The target was a RusA family crossover junction endodeoxyribonuclease from Helicobacter: MHLDIEFKTEKIPSVNHTYSMGKNGVFKEKEVSCFQRELSVFANIQAQKQKARFFKGEQLEVALTFSVKNMRRDLDNMLKPVLDALQGIVFKNDCQIMRLTCIKKESKKAYELVYISVSEWNP

The starting design was a 79-residue minibinder: SKKKKKKKLTYRASEANGELSDEELQEFLKKALKSPEGEKFLEAFDKAIKDPNATARIFLEPEGNELIMTMEIEIEEEQ

This is the structural model for those sequences.
């Protein structure tokens, strides 16, 4: 069982766990929340279109490709906004993820892109 | 025993153009979800996905020159 999502955005948000208290953090959290809500709705619709069943307890393999405008951005800071948007939508809990593959590459377009692939992990 | 309740929320977008590519769907969602009706839709959706007893499924169906977005929320309640 397999789900593939291609999600276009002006900018993929980044979350740095060390900046939980700043005033600028409030504005960042609002942008992250908007990104996550749109991705959650889009992922829910894509799951219906692709007839992908919700992964309640299966062990999962997740592949993420981030096409970014600024290659100096840290790859790990872009993971949480995406995985959080999929929790409760595609799978129950990210503890189900047994293999996570992440790629960062340069976007040659005016926008950024997140490619998401979720499937059962068959070791 | 558990009791199931089903709720249906419908959002009708008069600006939709019928069948949309995935990219066009995403642009539609950005506009639709900013409206007052879209905010109510998102509020219901967010509550449903955080509730372990609820399941939300969003369906998108074209009707003529309109796009109908429907959310079905199934809630399991303990008796």
């Amino acid at each position: 069982m397999h789900l593939d999502i291609e999600f276009k955005t002006e900018k993929i948000p980044s979350v740095n766990h060390t900046y939980s208290m700043g005033k600028n953090g409030v504005f960042k959290e609002k942008e992250v929340s908007c990104f996550q809500r749109e991705l959650s709705v889009f992922a829910n619709i894509q799951a219906q279109k692709q007839k992908a069943r919700f992964f309640k307890g299966e062990q999962l393999e997740v592949a993420l490709t981030f096409s970014v405008k600024n290659m100096r951005r840290d790859l790990d800071n872009m993971l949480k906004p995406v995985l959080d948007a999929l929790q409760g939508i595609v799978f129950k809990n990210d503890c189900q993820i047994m293999r996570l593959t992440c790629i960062k590459k340069e976007s040659k377009k005016a926008y950024e892109l997140v490619y998401i692939s979720v499937s059962e992990w068959n070791p | 025993s558990k009791k199931k309740k089903k709720k249906k929320l419908t959002y009708r977008a008069s600006e939709a153009n019928g069948e949309l590519s995935d990219e066009e769907l995403q642009e539609f969602l950005k506009k639709a979800l900013k409206s007052p009706e879209g905010e109510k839709f998102l509020e219901a959706f967010d509550k449903a996905i955080k509730d372990p007893n609820a399941t939300a499924r969003i369906f998108l169906e074209p009707e003529g020159n309109e796009l109908i977005m429907t959310m079905e929320i199934e809630i399991e309640e303990e008796q």

The site centred on a target helix running through R37 to K49, flanked by target strand residues E6 to K8 and loop residues G88 and I89. The binder met it with two helices and a strand. Every structure and outcome here was computed, and none was measured. Each variant was compared with the reference, the best design up to that point. Replacements always refer to the binder, and target residues are marked as such.

The first variant, A56→R + I58→V + F59→Y, changed the binder's strand. A56 and I58 had made backbone hydrogen bonds to target N44, I58 had also packed against target V41, N44 and I45, and F59 against target Q48. It was predicted to be a far weaker hit than the starting design. R56 reached target G88 and I89, but V58 lost target V41 and Y59 only grazed target Q48. The new loop contacts apparently could not make up for the other changes.

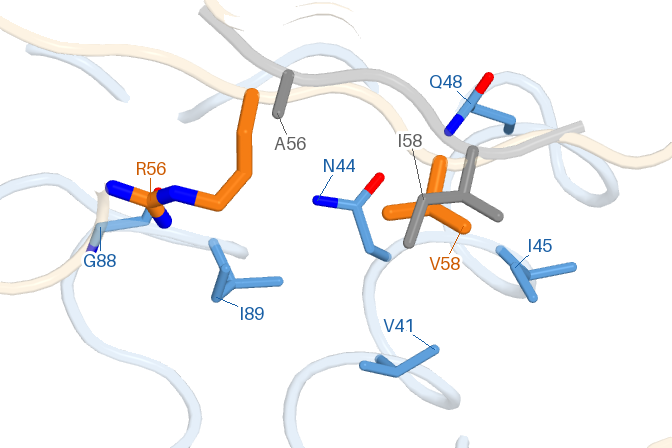
I58→V and A56→R near target V41, N44, I45, Q48, G88 and I89, with old side chains gray, new ones orange and target residues blue. These views use one predicted model apiece and draw its polar contacts as dashes; some don't hold up in repeat predictions, and the text doesn't count them.

Next came I49→V + A56→Q + L60→V. In the second helix, I49 had rested on target I89; A56 had bonded to target N44, and L60 had no lasting contact. The set seemed favorable to predicted binding and became the reference. V49 touched both target G88 and I89, Q56 kept the backbone bond, and V60 brushed target I45, although F45 lost target N44. The smaller valine may have fitted the loop more snugly.

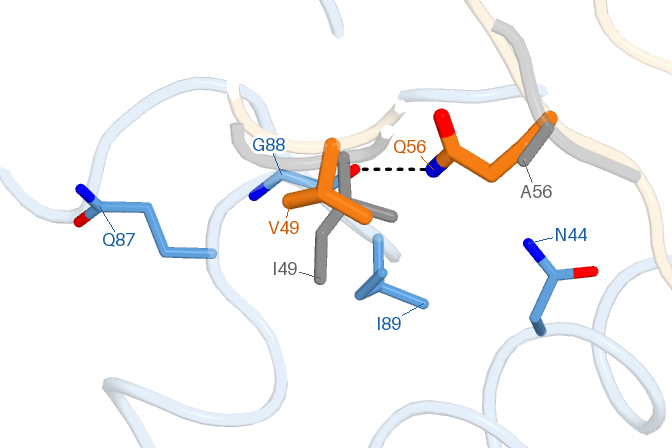
I49→V and A56→Q near target N44, Q87, G88 and I89.

In L29→E + K30→R + I58→V, first-helix L29 had covered target V41, F42 and I45, K30 had touched target E38, and I58 had lain on the target helix. I'd call the set neutral for predicted binding, and it was not kept. E29 retained the leucine's partners, while R30 formed a salt bridge with target E38 and a hydrogen bond to the backbone of target K8. These gains may have offset V58 losing target V41, or valine may simply have been tolerable there.

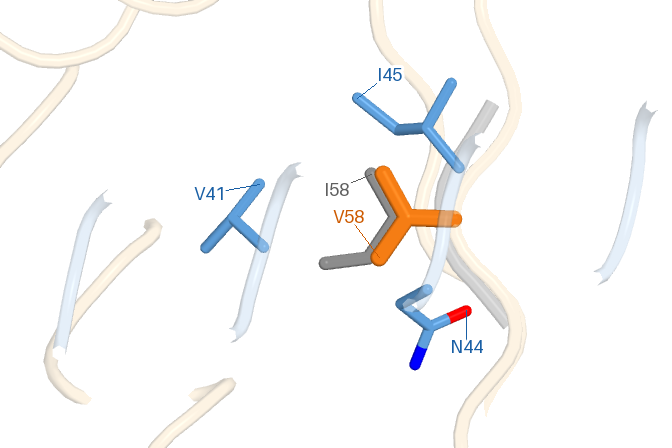
I58→V near target V41, N44 and I45.

L29→E + F45→I + F59→Q replaced three hydrophobic residues: L29 on the target helix, second-helix F45 on target S40, V41 and I89, and F59 on target Q48. Compared with the reference, it was predicted to reduce affinity sharply. The binder shifted pose, with E29 bonding to target N44, I45 touching target I45, and Q59 making no stable contact. Since E29 had been tolerated before, losing the two aromatic rings was the likelier cause.

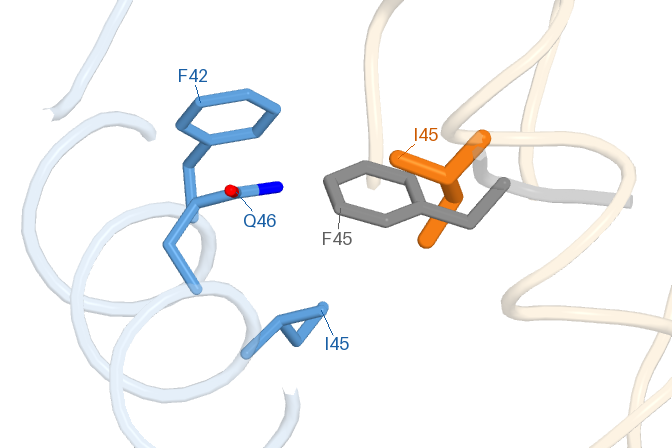
F45→I near target F42, I45 and Q46, with the old binder laid onto the new pose.

L25→Q + E43→F + R57→Y altered L25, which had packed on target F42 and I45; E43, which had skimmed target R37; and R57, which had leaned on target Q48. Predicted binding decreased. Q25 gained a hydrogen bond to target Q46 but lost target F42, F43 found no partner, and Y57 stayed on target Q48. A polar amide was probably a poor cover for this hydrophobic patch.

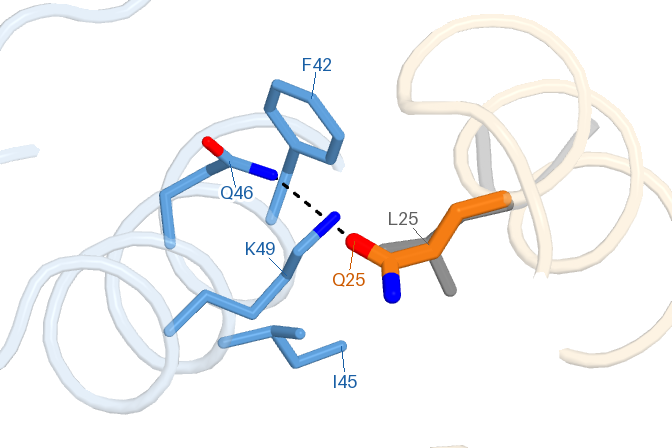
L25→Q near target F42, I45, Q46 and K49.

L25→F + Q26→M + F59→L revisited the contacts of L25 and F59. Q26 had packed on target F7, K8 and F42 and bonded to the backbone of target K8. The result was a weaker predicted hit. F25 and L59 kept their partners, but M26 lost target K8, and D22 lost target Q46 and K49. Methionine cannot replace glutamine's hydrogen bond, and the bulkier F25 may have disturbed its neighbours.

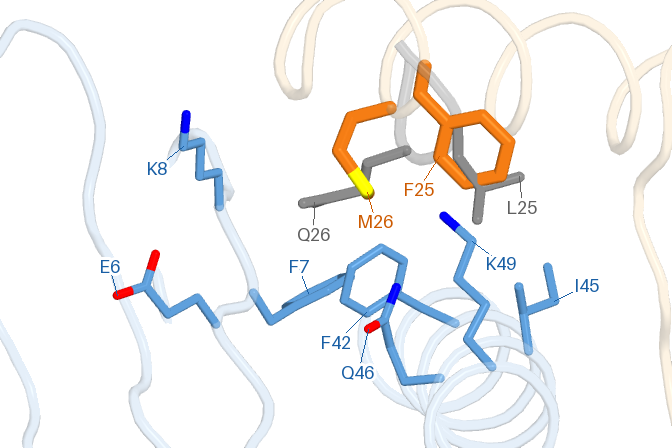
Q26→M and L25→F near target E6, F7, K8, F42, I45, Q46 and K49.

In D22→Y + V49→F + I58→Q, D22 had held a hydrogen bond to target Q46 and a salt bridge to target K49, V49 had met the target loop, and I58 the target helix. The combination seemed highly unfavorable to predicted binding. No reliable pose emerged, so contacts could not explain it. Crowding at the loop or a polar group against target V41 and I45 were both plausible causes.

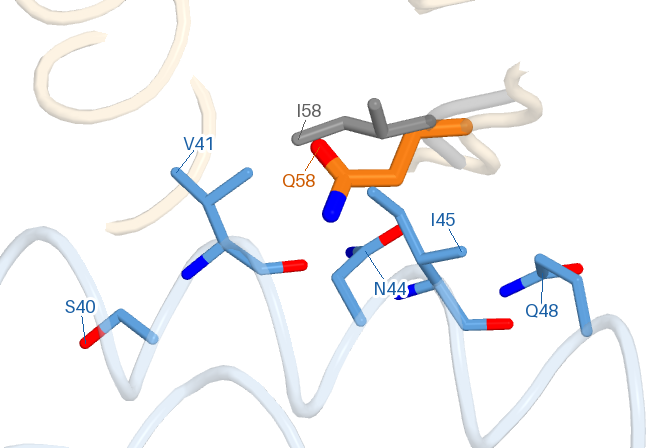
I58→Q near target S40, V41, N44, I45 and Q48, with the variant laid onto the earlier pose.

D22→Y + E23→Q + E76→K removed three acids. D22 had paired with target K49 and E23 with target K8, while loop residue E76 had no regular partner. I'd call this a loser for predicted binding. Y22 packed on target E6, F42 and Q46 and bonded to the backbone of target D4, but Q23 scarcely reached target K8, and K76 sat near target K56. The added positive charge probably suited these lysines poorly.

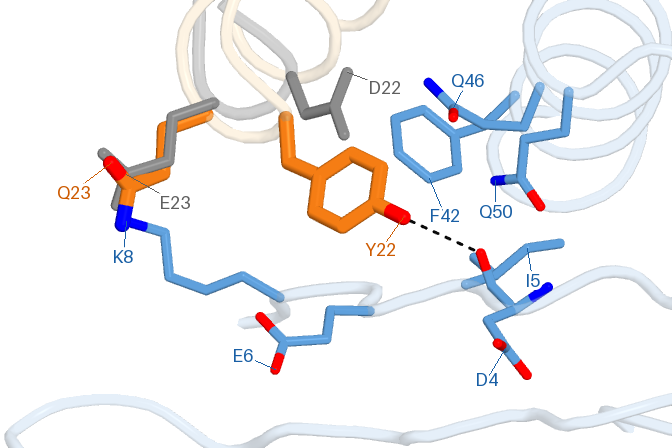
D22→Y and E23→Q near target D4, I5, E6, K8, F42, Q46 and Q50.

L25→E + F59→L + V60→F changed L25 on target F42 and I45, F59 on target Q48, and V60 at the edge of target I45. It was predicted to reduce affinity greatly. E25 traded its packing for a salt bridge to target K49, L59 hardly met target Q48, and F60 packed on target I45. As with glutamine, a polar residue at position 25 seemed not to repay the lost hydrophobic contact.

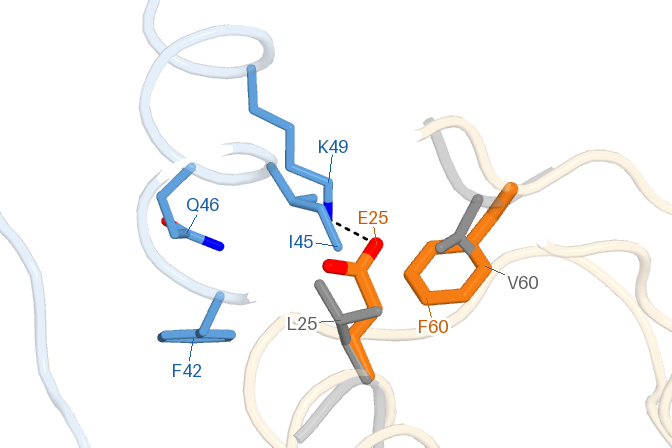
L25→E and V60→F near target F42, I45, Q46 and K49.

Q26→V + Q56→N + I58→H involved three hydrogen-bonding residues: Q26 to target K8, and Q56 and I58, through their backbones, to target N44. Predicted binding fell steeply, with no trustworthy pose to inspect. Valine could not have made the glutamine's side-chain bond, and histidine may have fitted poorly in the isoleucine's hydrophobic place.

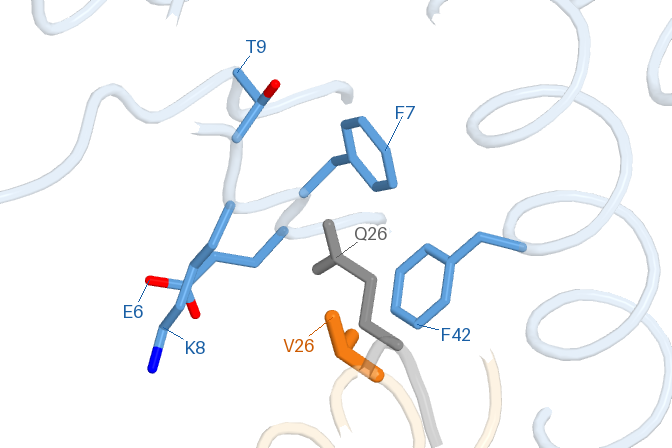
Q26→V near target E6, F7, K8, T9 and F42.

E39→R + L42→I + F45→M reworked the second helix, where E39 had formed a salt bridge with target R37, L42 had packed on it, and F45 had spanned target S40, V41 and I89. This was a comparable predicted hit, and the reference stood. The pose was different, however: I42 lay on target K49, M45 on target F42 and I45, and R39 had no steady partner. The tie therefore said little about tolerance in the original pose.

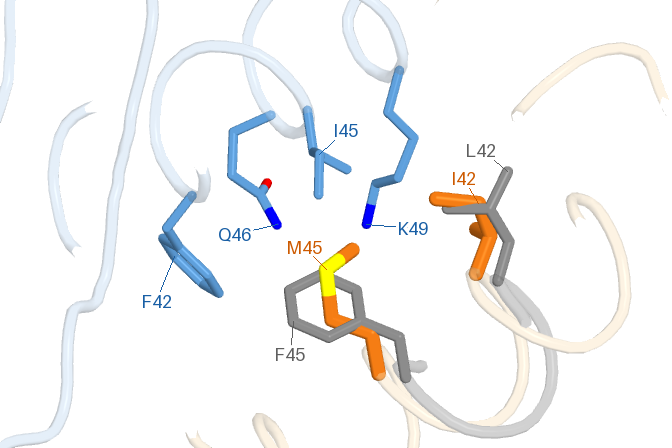
F45→M and L42→I near target F42, I45, Q46 and K49, with the old binder laid onto the new pose.

In D22→E + L42→F + R57→V, the old residues had engaged target Q46 and K49, target R37, and target Q48, respectively. The set seemed unfavorable to predicted binding. E22 lay on target F42 instead, the binder's F42 added target V41, and V57 kept target Q48. The first helix gained polar bonds to target E38, but L29 lost target I45 and L33 lost target V41, suggesting a less favorable seating.

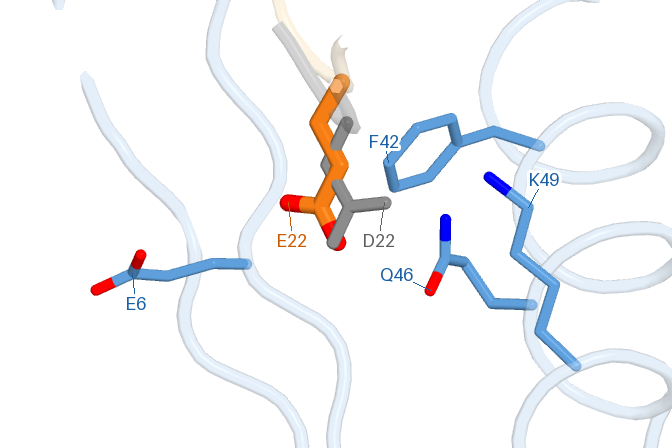
D22→E near target E6, F42, Q46 and K49.

L29→V + L42→W + Q56→P replaced L29 on target V41, F42 and I45, L42 on target R37, and Q56 with its backbone bond to target N44. I'd call it a winner for predicted binding, and it became the reference. V29 touched only target V41, but W42 spread over target R37, S40 and V41, and F45 regained target N44. P56 kept the bond, presumably through its carbonyl. The broad indole may have supplied the gain, perhaps helped by the smaller valine or the rigid proline.

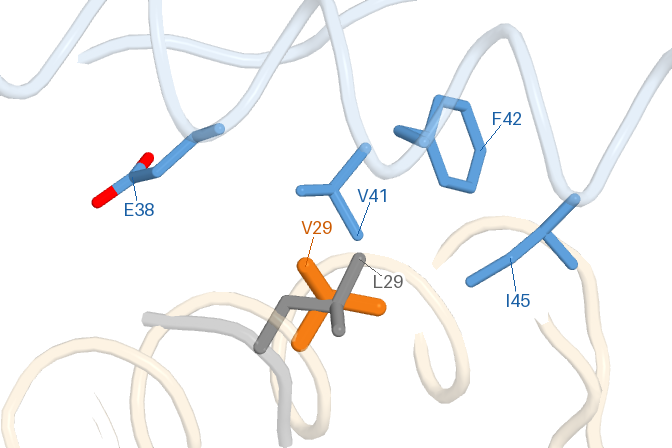
L29→V near target E38, V41, F42 and I45.

In W42→L + K50→A + R57→P, W42 had covered target R37, S40 and V41, K50 had no persistent contact, and R57 had touched target Q48. It was predicted to reduce affinity severely. L42 reached only target R37, A50 stayed unengaged, and V29 moved from target V41 to I45. P57 still met target Q48, but proline lacks a backbone NH and may have strained the strand, compounding the loss of tryptophan.

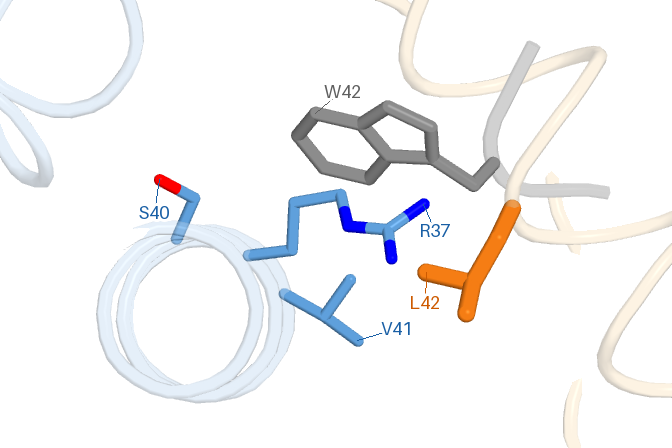
W42→L near target R37, S40 and V41.

D22→E + L33→D + E39→F changed D22, paired with target Q46 and K49; L33, packed on target E38 and V41; and E39, paired with target R37. Predicted binding dropped heavily. E22 again lay on target F42, and F39 found no partner. D33 took over the salt bridge to target R37 but sat close to target E38, so repulsion and lost packing probably both contributed.

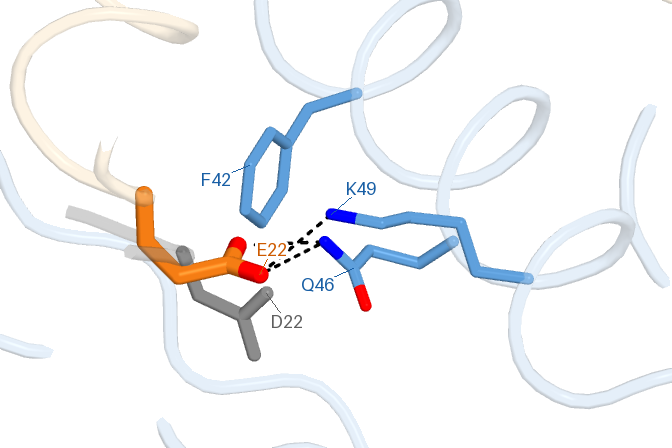
D22→E near target F42, Q46 and K49.

D22→P + E23→D + F59→L altered the residues facing target Q46 and K49, target K8, and target Q48. It was a comparable predicted hit and was not adopted. P22 grazed target F42, D23 kept the salt bridge to target K8, L59 only brushed target Q48, and L25 gained target K49. Neither D22 nor F59 appeared essential here, which pointed to other causes for the earlier losses involving them.

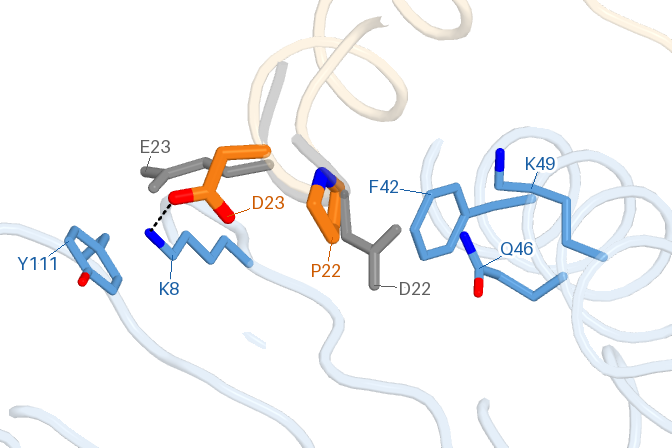
E23→D and D22→P near target K8, F42, Q46, K49 and Y111.

The best design carried L29→V + L42→W + I49→V + A56→P + L60→V, had a confidently modelled interface, and was predicted to bind better than the start: SKKKKKKKLTYRASEANGELSDEELQEFVKKALKSPEGEKFWEAFDKAVKDPNATPRIFVEPEGNELIMTMEIEIEEEQ

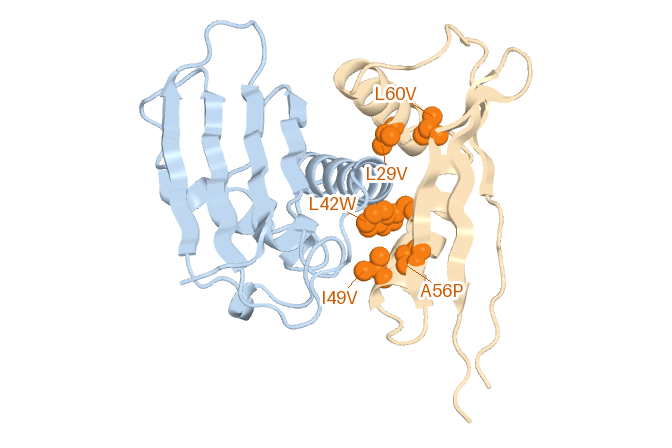
The final complex, with the target pale blue, the binder pale orange and side chains that differ from the start as orange spheres.

Replacements always came in groups, so individual preferences remained inferences. The predictions favored hydrophobic cover for target V41, F42 and I45, supplied by binder L25, V29, L33 and I58. They also favored W42 across target R37 to V41, F45 beside it, and a compact V49 at the target loop. Binder positions 56 and 58 held target N44 through their backbones, while Q26 and an acid at 23 suited target K8. Positions 22 and 59 allowed some variation. The changes to avoid were polar residues at 25 or 58, an acid at 33, proline at 57, and replacements for F45, which accompanied a different pose both times.